# Nanobody mutations against an archaeal GIY-YIG protein

The target is a GIY-YIG domain-containing protein from unclassified Candidatus Bathyarchaeota.

Target sequence, possibly a single domain: MVYFQFTIIMRWDVSDHSDNRVVNYTGWRYFSKVRTFQEQPGVYVFANTKLCVRYIGKARYGRMTFEILSAIDRGRDLGALLVKVLYTATDEGAVSLESALIEKYRPPNNNI

Starting nanobody, numbered sequentially: QVQLQESGGGLVAAGGSLRLSCAASGNIDNILVTGWYRQAPGKERELVASIAVDGDTDYADSVKGRFTISRDNAKNTVYLAMASLKPEDTAVYYCAARDVEKDYGGGYGPGDMDYWGQGTQVTVSS

The predicted pose of the binder on its target:
């Protein structure tokens, strides 16, 4: 018997703004506005226009803009038009938050 | 803020056609999706059709194949072309838009829209 597997693309869950590692967050912005984010530790999230999560990454060492642009250059924005940021107090917070959100959403572009 | 102005409603015989227009003005650069909603007497407001900034569209099952949503970016106007109209399509039609930054959440239900027009009446006679 052959099993068919479907990829489920989860819509952004606003309750994740309440994670205790999150010290502030943004709304969604178009990729043309990536230079408007603060250069602080955090997790960035790529989504399509239905707010389904396409990619999750982190920024450390004050490199939010660089990390987002690098991810775009590597094609992680496939099927996405929007980005938001969840800021953390520390680089360690960004690492652990990214891991938790990748596990929750299983974004398709994290596996490409 | 964003202002939305509907036009094009009216009375039409069953089987006929109308085209609704929704002109947007104000701070429109952050509009993510524009949609048409309708409310018949005694009923809840429901999504009819939506169009996102990337051209992605969605339709209620009851209008698929009869209604077409489109956008003219030069005029900042969204259209709803309605064909094969039925008496059941009689309603007040509202244009609504969602700001990319305001609600932070997902969905295209009436509660997920940030700006509303005043509505235009469509009446389909049998």
């Amino acid at each position: 018997m052959v099993y068919f597997q479907f990829t489920i693309i989860m819509r952004w869950d606003v309750s994740d703004h309440s994670d205790n590692r999150v010290v502030n967050y943004t709304g969604w912005r178009y990729f043309s506005k990536v230079r408007t984010f603060q250069e602080q530790p955090g997790v960035y999230v790529f989504a399509n226009t239905k707010l389904c999560v396409r990619y999750i990454g982190k920024a450390r060492y004050g490199r939010m803009t660089f990390e987002i642009l690098s991810a775009i250059d590597r094609g992680r924005d496939l099927g996405a038009l929007l980005v938001k940021v969840l800021y953390t107090a520390t680089d360690e917070g960004a690492v652990s938050l990214e891991s938790a959100l990748i596990e929750k959403y299983r974004p398709p572009n994290n596996n490409i | 803020q964003v202002q939305l102005q509907e036009s094009g409603g009216g009375l039409v015989a069953a089987g006929g056609s109308l085209r609704l227009s929704c002109a947007a003005s104000g701070n429109i650069d952050n509009i993510l999706v524009t949609g048409w909603y309708r409310q018949a007497p005694g009923k809840e407001r429901e999504l009819v059709a939506s169009i996102a900034v990337d051209g992605d569209t969605d339709y209620a099952d009851s209008v698929k194949g009869r209604f077409t949503i489109s956008r003219d970016n030069a005029k900042n106007t969204v259209y709803l072309a309605m064909a094969s109209l039925k008496p059941e399509d009689t309603a007040v039609y509202y244009c609504a838009a969602r700001d990319v930054e305001k609600d932070y959440g997902g969905g295209y239900g009436p509660g997920d829209m940030d700006y509303w027009g005043q509505g235009t009446q469509v009446t389909v006679s049998s």

All structures and outcomes here are computed predictions, and none has been confirmed by experiment.

## The binder's loops beside the target's T49

What does D54S do in the binder's CDR2, where the aspartate rests against the target's T49 and L81? It comes out behind the starting design in the prediction. Serine only grazes those residues, and the salt bridge from the binder's D56 to the target's K50 disappears. Aspartate probably helps seat the loop so that its neighbor can reach the lysine.

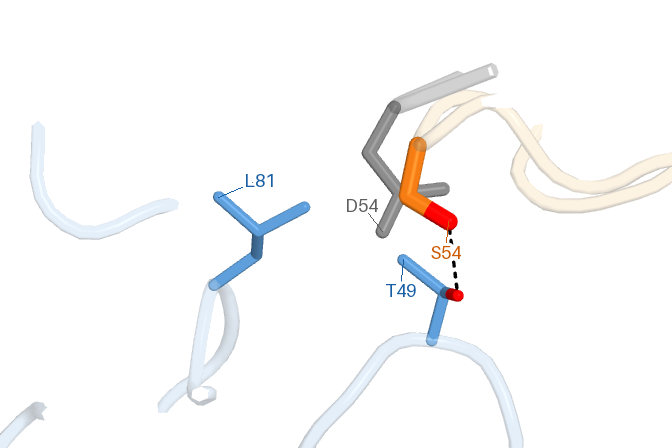
D54S beside the target's T49 and L81, with the old side chain gray, the new one orange and target residues blue. Only one of the repeated predictions is pictured each time, with dashes for its possible hydrogen bonds; only those that persist from model to model count as bonds in the text.

The binder's L32, in CDR1, nestles against the target's T49 and L82, so how does L32R fare? It is predicted to be severely damaging, and the binder cannot be placed reliably. A long, charged side chain likely fits poorly where a compact, nonpolar one sat. The starting design remains the current lead.

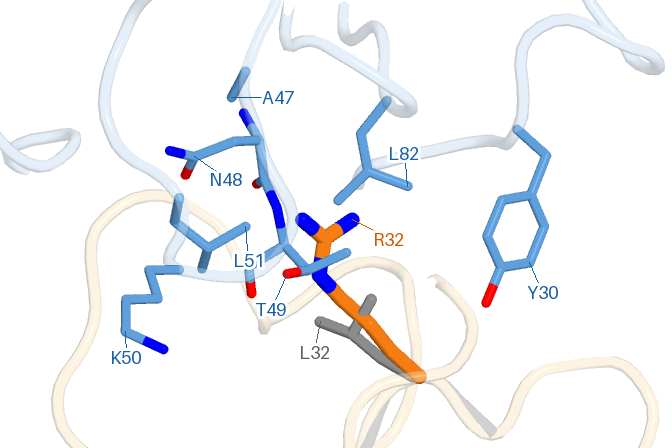
L32R laid onto the earlier pose, near the target's Y30, T49, L51 and L82.

## Around the target's W28 and Y30

How does E101L fare in the binder's CDR3, where glutamate only brushes the target's G27, W28 and R29? It is predicted to be tolerated, with no real gain, and is not kept. Leucine skims G27 and W28, while the binder's N30 loses its hydrogen bond to the target's K33. Glutamate seems to contribute little in this pose.

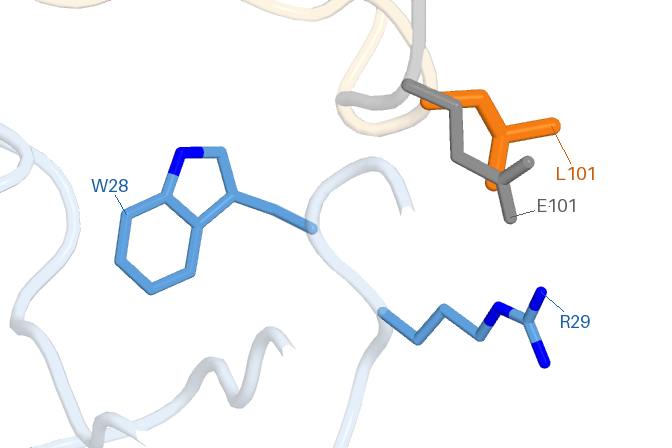
E101L beside the target's W28 and R29.

What follows from V100P, given that the binder's valine lies against the target's W28, Y30 and L82? The mutation comes out ahead in the prediction and becomes the current lead. Proline stays against W28 and forms a backbone-to-backbone hydrogen bond with it, although the binder's N30 and Y108 lose hydrogen bonds to the target's K33 and T49. Proline's ring restricts the backbone and may hold CDR3 in a shape suited to this strand-like pairing.

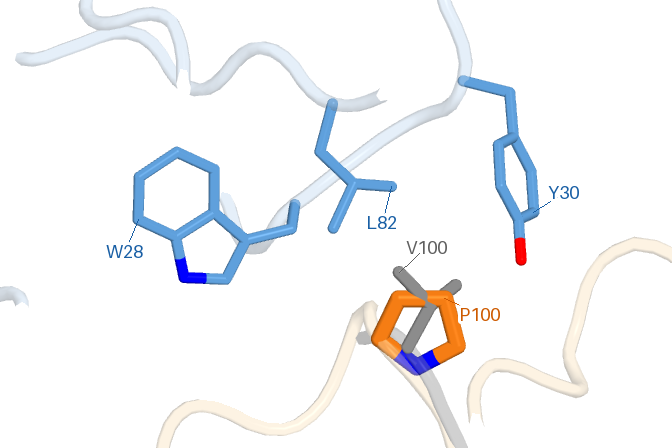
V100P with the target's W28, Y30 and L82.

What does Y104F do to a CDR3 tyrosine that just reaches the target's V14? The prediction comes out about level, so the current lead stands. Phenylalanine settles against the target's H17 and Y25, but the binder's D103 loses its packing with H17 and its hydrogen bond to the target's W28. Gains and losses may cancel.

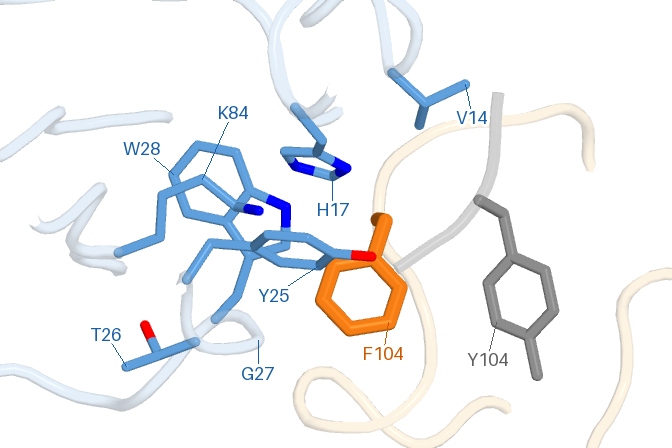
Y104F near the target's V14, H17 and Y25, with the old binder laid onto the new pose.

What happens with V53R and D54Q together in CDR2? In the current lead, V53 leans on the target's Y30, while D54 lies against the target's T49 and L81 and hydrogen-bonds to T49. The pair comes out far behind, with no dependable pose predicted. Longer side chains may crowd this stretch, but neither mutation can be blamed alone.

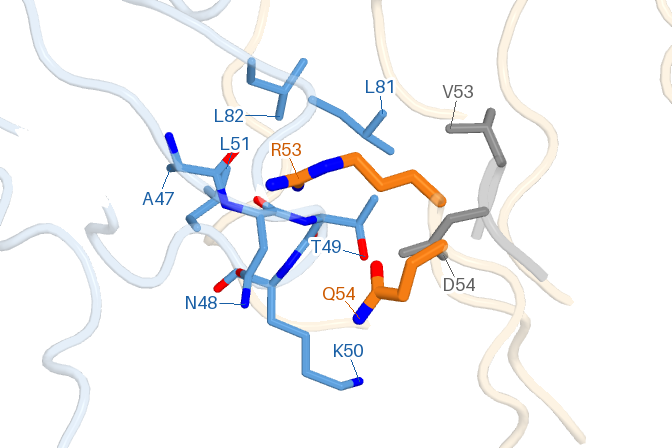
V53R and D54Q laid onto the earlier pose, near the target's T49, K50 and L81.

With the binder's E101 now lying along the target's R29 and forming a salt bridge with it, what does E101S do? It is predicted to be heavily damaging. Serine makes only glancing contact with the target's G27 and W28, and new contact between the binder's P100 and the target's Y30 does not compensate. The lost charge pairing is the likely cause; leucine was tolerated here in a design that lacked the bridge.

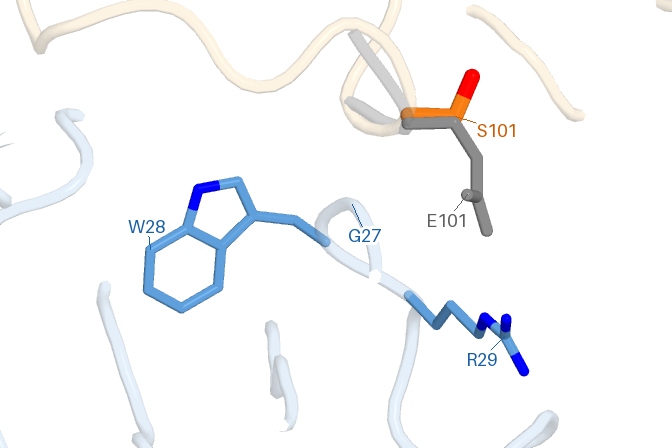
E101S beside the target's G27, W28 and R29.

## The middle of CDR3

How do D103N and Y104W fare together? The binder's D103 touches the target's H17, hydrogen-bonds to H17 and W28, and forms a salt bridge with K84, while Y104 grazes the target's V14. This variant falls far behind in the prediction. Both new side chains only skim the target, and the binder's E101 loses its bridge to the target's R29. The binder's L32 and G106 gain contacts with the target's Y30 and R11, respectively. Losing the charge pairs plausibly outweighs this, though the mutations' effects cannot be separated.

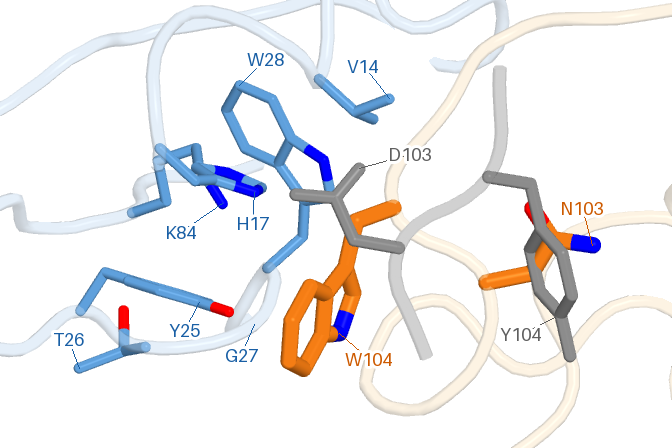
D103N and Y104W near the target's V14, H17, W28 and K84.

The binder's G105 hardly reaches the target's V14, so what comes of G105H? Histidine is predicted to be tolerated but no better, and is not kept. It rests against V14, and the binder's E101 gains a backbone pairing with the target's W28. There seems to be room here, but little reward for filling it.

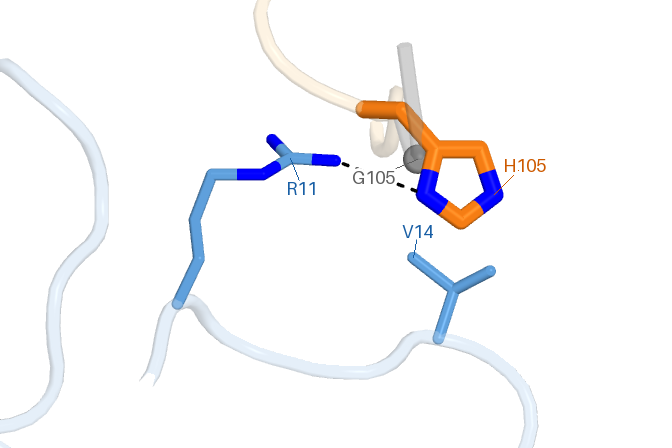
G105H near the target's R11 and V14.

What about D58M with Y104V, where the binder's D58 in CDR2 has no lasting target contact and Y104 brushes the target's V14? The combination is predicted to be severely damaging and yields no trustworthy pose. The old contacts do not explain this, and either mutation could be responsible.

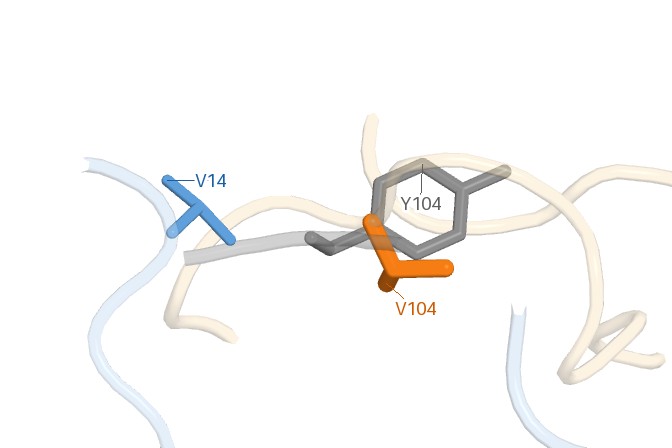
Y104V laid onto the earlier pose, near the target's V14.

What if Y104P replaces that same lightly engaged tyrosine, while G111E changes a CDR3 glycine that has no regular contact with the target? The pair is predicted to be advantageous, and both join V100P in the current lead. P104 sits against the target's L51, while E111 still makes no lasting contact. The binder's E101 gains a backbone pairing with the target's W28, as D103 loses its hydrogen bond to that residue. Another proline may further organize the loop, but no trial isolates either mutation.

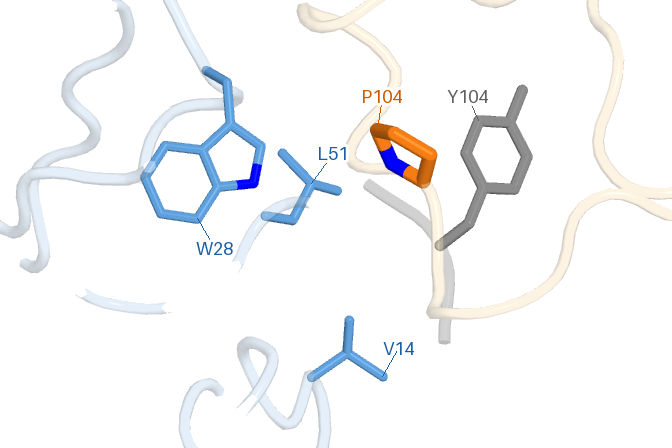
Y104P with the target's V14, W28 and L51.

## CDR1 and the flanks of CDR3

How do D29R and Y108F fare, when the binder's D29 in CDR1 grazes the target's Y30 and K33, and Y108 grazes the target's T49 and K50? They come out far behind in the prediction. The pose shifts: the new arginine has no consistent contact, F108 meets K50, and the binder's P100 replaces V53 against Y30. A positive charge near the target's K33 may be unwelcome, though the lost tyrosine hydroxyl could also matter.

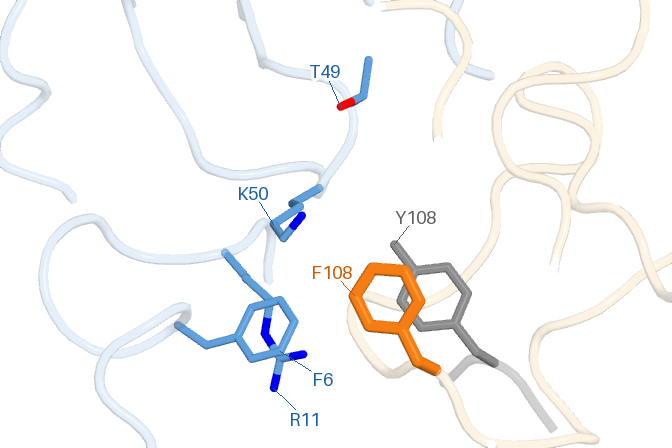
Y108F near the target's R11, T49 and K50.

What results from L32W with G106D, where the binder's leucine fits against the target's T49 and L82 and its glycine just reaches the target's R11? The prediction puts the pair far behind and finds no reliable pose. As with arginine at position 32, excess bulk is a plausible cause, but aspartate at 106 could also disturb a turn that needs glycine's flexibility.

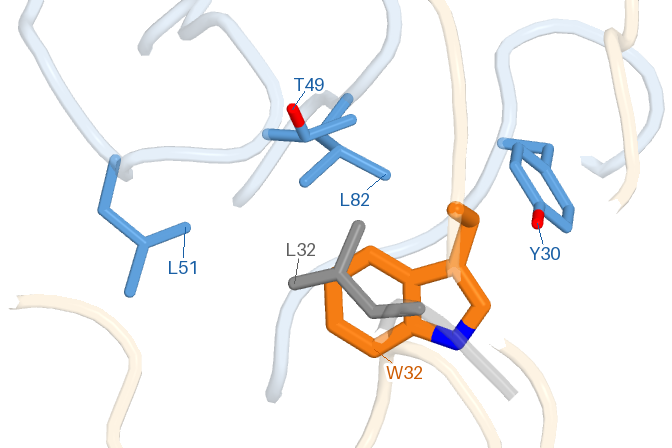
L32W among the target's Y30, T49, L51 and L82.

What does R98V do at the base of the binder's CDR3, where arginine makes no sustained target contact? It comes out ahead in the prediction and is carried into the current lead. Valine makes no such contact either, but the binder's E101 now lies against the target's G27 and hydrogen-bonds to its backbone. The effect appears indirect, perhaps through loop shape or the removal of positive charge near a target surface bearing lysines and arginines.

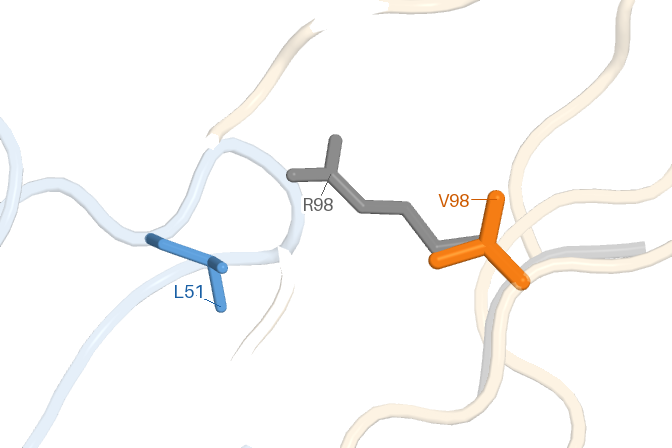
R98V with the target's L51.

## CDR3 and CDR2 against the target's K84, W28 and T49

The binder's D103 forms a salt bridge with the target's K84, so what does D103Y do? It is predicted to be strongly damaging. Tyrosine lies against the target's L51, which the binder's P104 no longer touches. The ring apparently sacrifices a charge pair only to take over an existing contact.

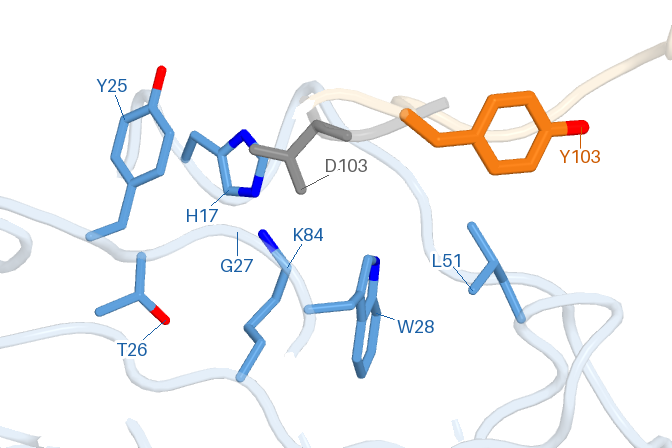
D103Y near the target's W28, L51 and K84.

What happens when P100V restores the binder's valine, replacing a proline that rests on the target's W28 and pairs with its backbone? The variant comes out far behind in the prediction. Valine keeps both interactions and adds the target's Y30, while the binder's N30 and P104 gain contacts with the target's K33 and W28. However, the binder's E101 lets go of the target's G27, and D29 leaves K33. Since the backbone pairing survives, proline's value probably lies in shaping the surrounding loop.

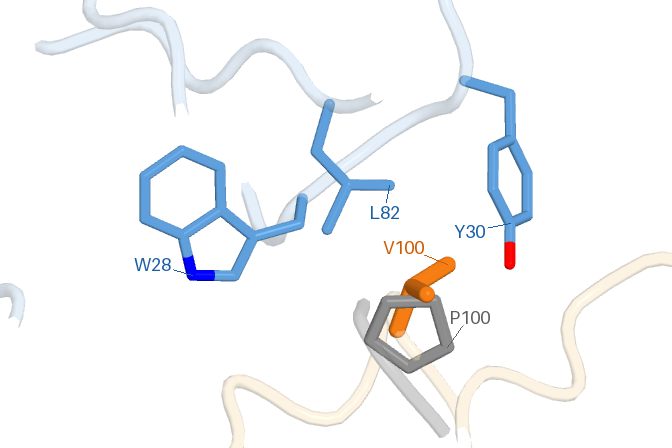
P100V with the target's W28, Y30 and L82.

How does P100V fare alongside G106Y, replacing both that proline at the target's W28 and the glycine brushing the target's R11? Together they are predicted to be heavily damaging. Y106 lies along R11 and hydrogen-bonds to it through its own backbone, while V100 touches the target's W28, Y30 and L82. The binder's N30 again bonds to the target's K33, but the E101 and D29 contacts lost with valine alone are lost here too. P100V could account for the outcome, and the tyrosine does not rescue it.

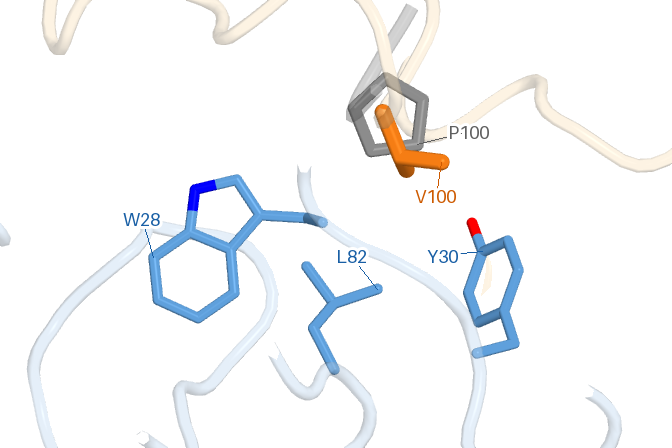
P100V, from the variant with G106Y, beside the target's W28, Y30 and L82.

What do P100S and D103I do in place of the binder's proline at the target's W28 and aspartate at the target's K84? They come out far behind, with no credible pose predicted. Losing both backbone rigidity and a salt bridge is a likely explanation, though each mutation's share is unknown.

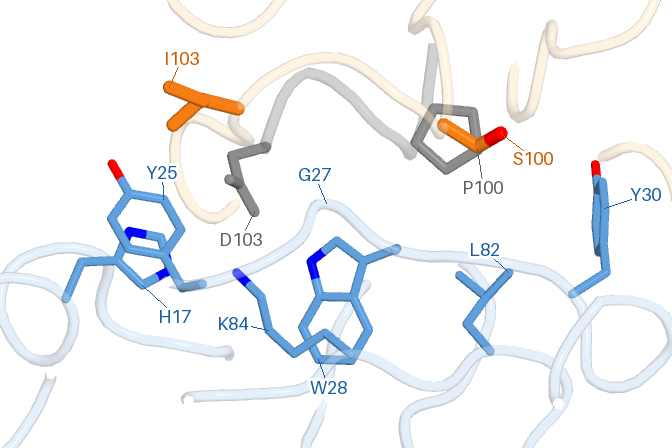
P100S and D103I near the target's W28, Y30 and K84.

How does D54L fare, where the binder's aspartate touches and hydrogen-bonds to the target's T49? It is predicted to be very damaging. Leucine lies against the target's T49 and L81 but cannot make that side-chain bond. The binder's D56 loses its bridge to the target's K50, as it did with serine at 54, and D29 and E101 lose interactions too. Aspartate's shape and polarity together seem to position CDR2.

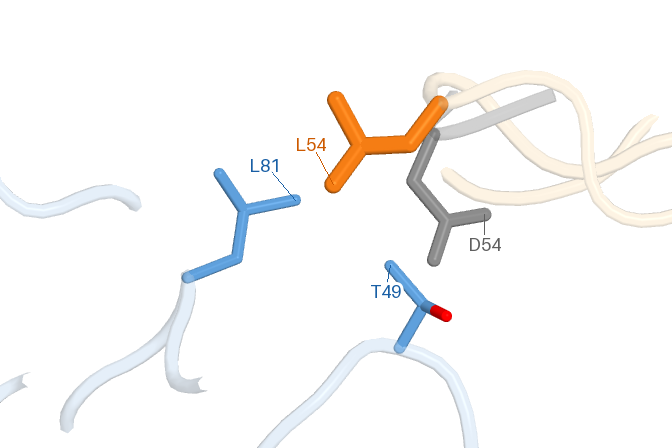
D54L beside the target's T49 and L81.

## What this target wants

The best design carries R98V, V100P, Y104P and G111E. It comes out far ahead of the start, with a confidently predicted interface.

Final nanobody: QVQLQESGGGLVAAGGSLRLSCAASGNIDNILVTGWYRQAPGKERELVASIAVDGDTDYADSVKGRFTISRDNAKNTVYLAMASLKPEDTAVYYCAAVDPEKDPGGGYGPEDMDYWGQGTQVTVSS

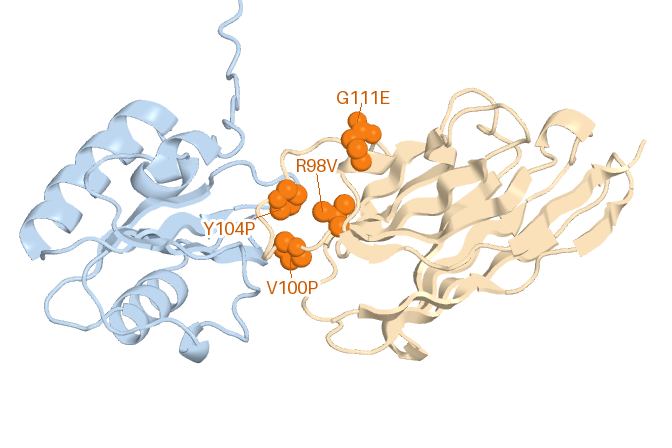
The final complex, with the target pale blue, the binder pale orange and side chains that differ from the start as orange spheres.

The predictions favor a constrained CDR3 running along the target's G27 to R29. Proline at binder position 100 rests on the target's W28, and both it and E101 pair with that residue's backbone. Valine is favored over arginine at 98, apparently indirectly. The binder's P104 meets the target's L51, though its benefit is known only together with E111.

They also favor acidic side chains facing the target's basic ones: E101 with R29, D103 with K84, and D56 with K50. Aspartate at binder position 54 hydrogen-bonds to the target's T49 and seems to support the K50 bridge. In CDR1 and CDR2, modest nonpolar side chains suit the surface, with the binder's L32 against the target's T49, L51 and L82, and V53 against the target's Y30, which also bonds to the binder's I31 backbone.

The predictions argue against large side chains at binder position 32, replacing D54 or P100, and giving up established salt bridges. Extra packing near the target's V14, H17 and Y25 brings no predicted gain, and new contacts do not help when they come at the expense of the loop's polar anchors.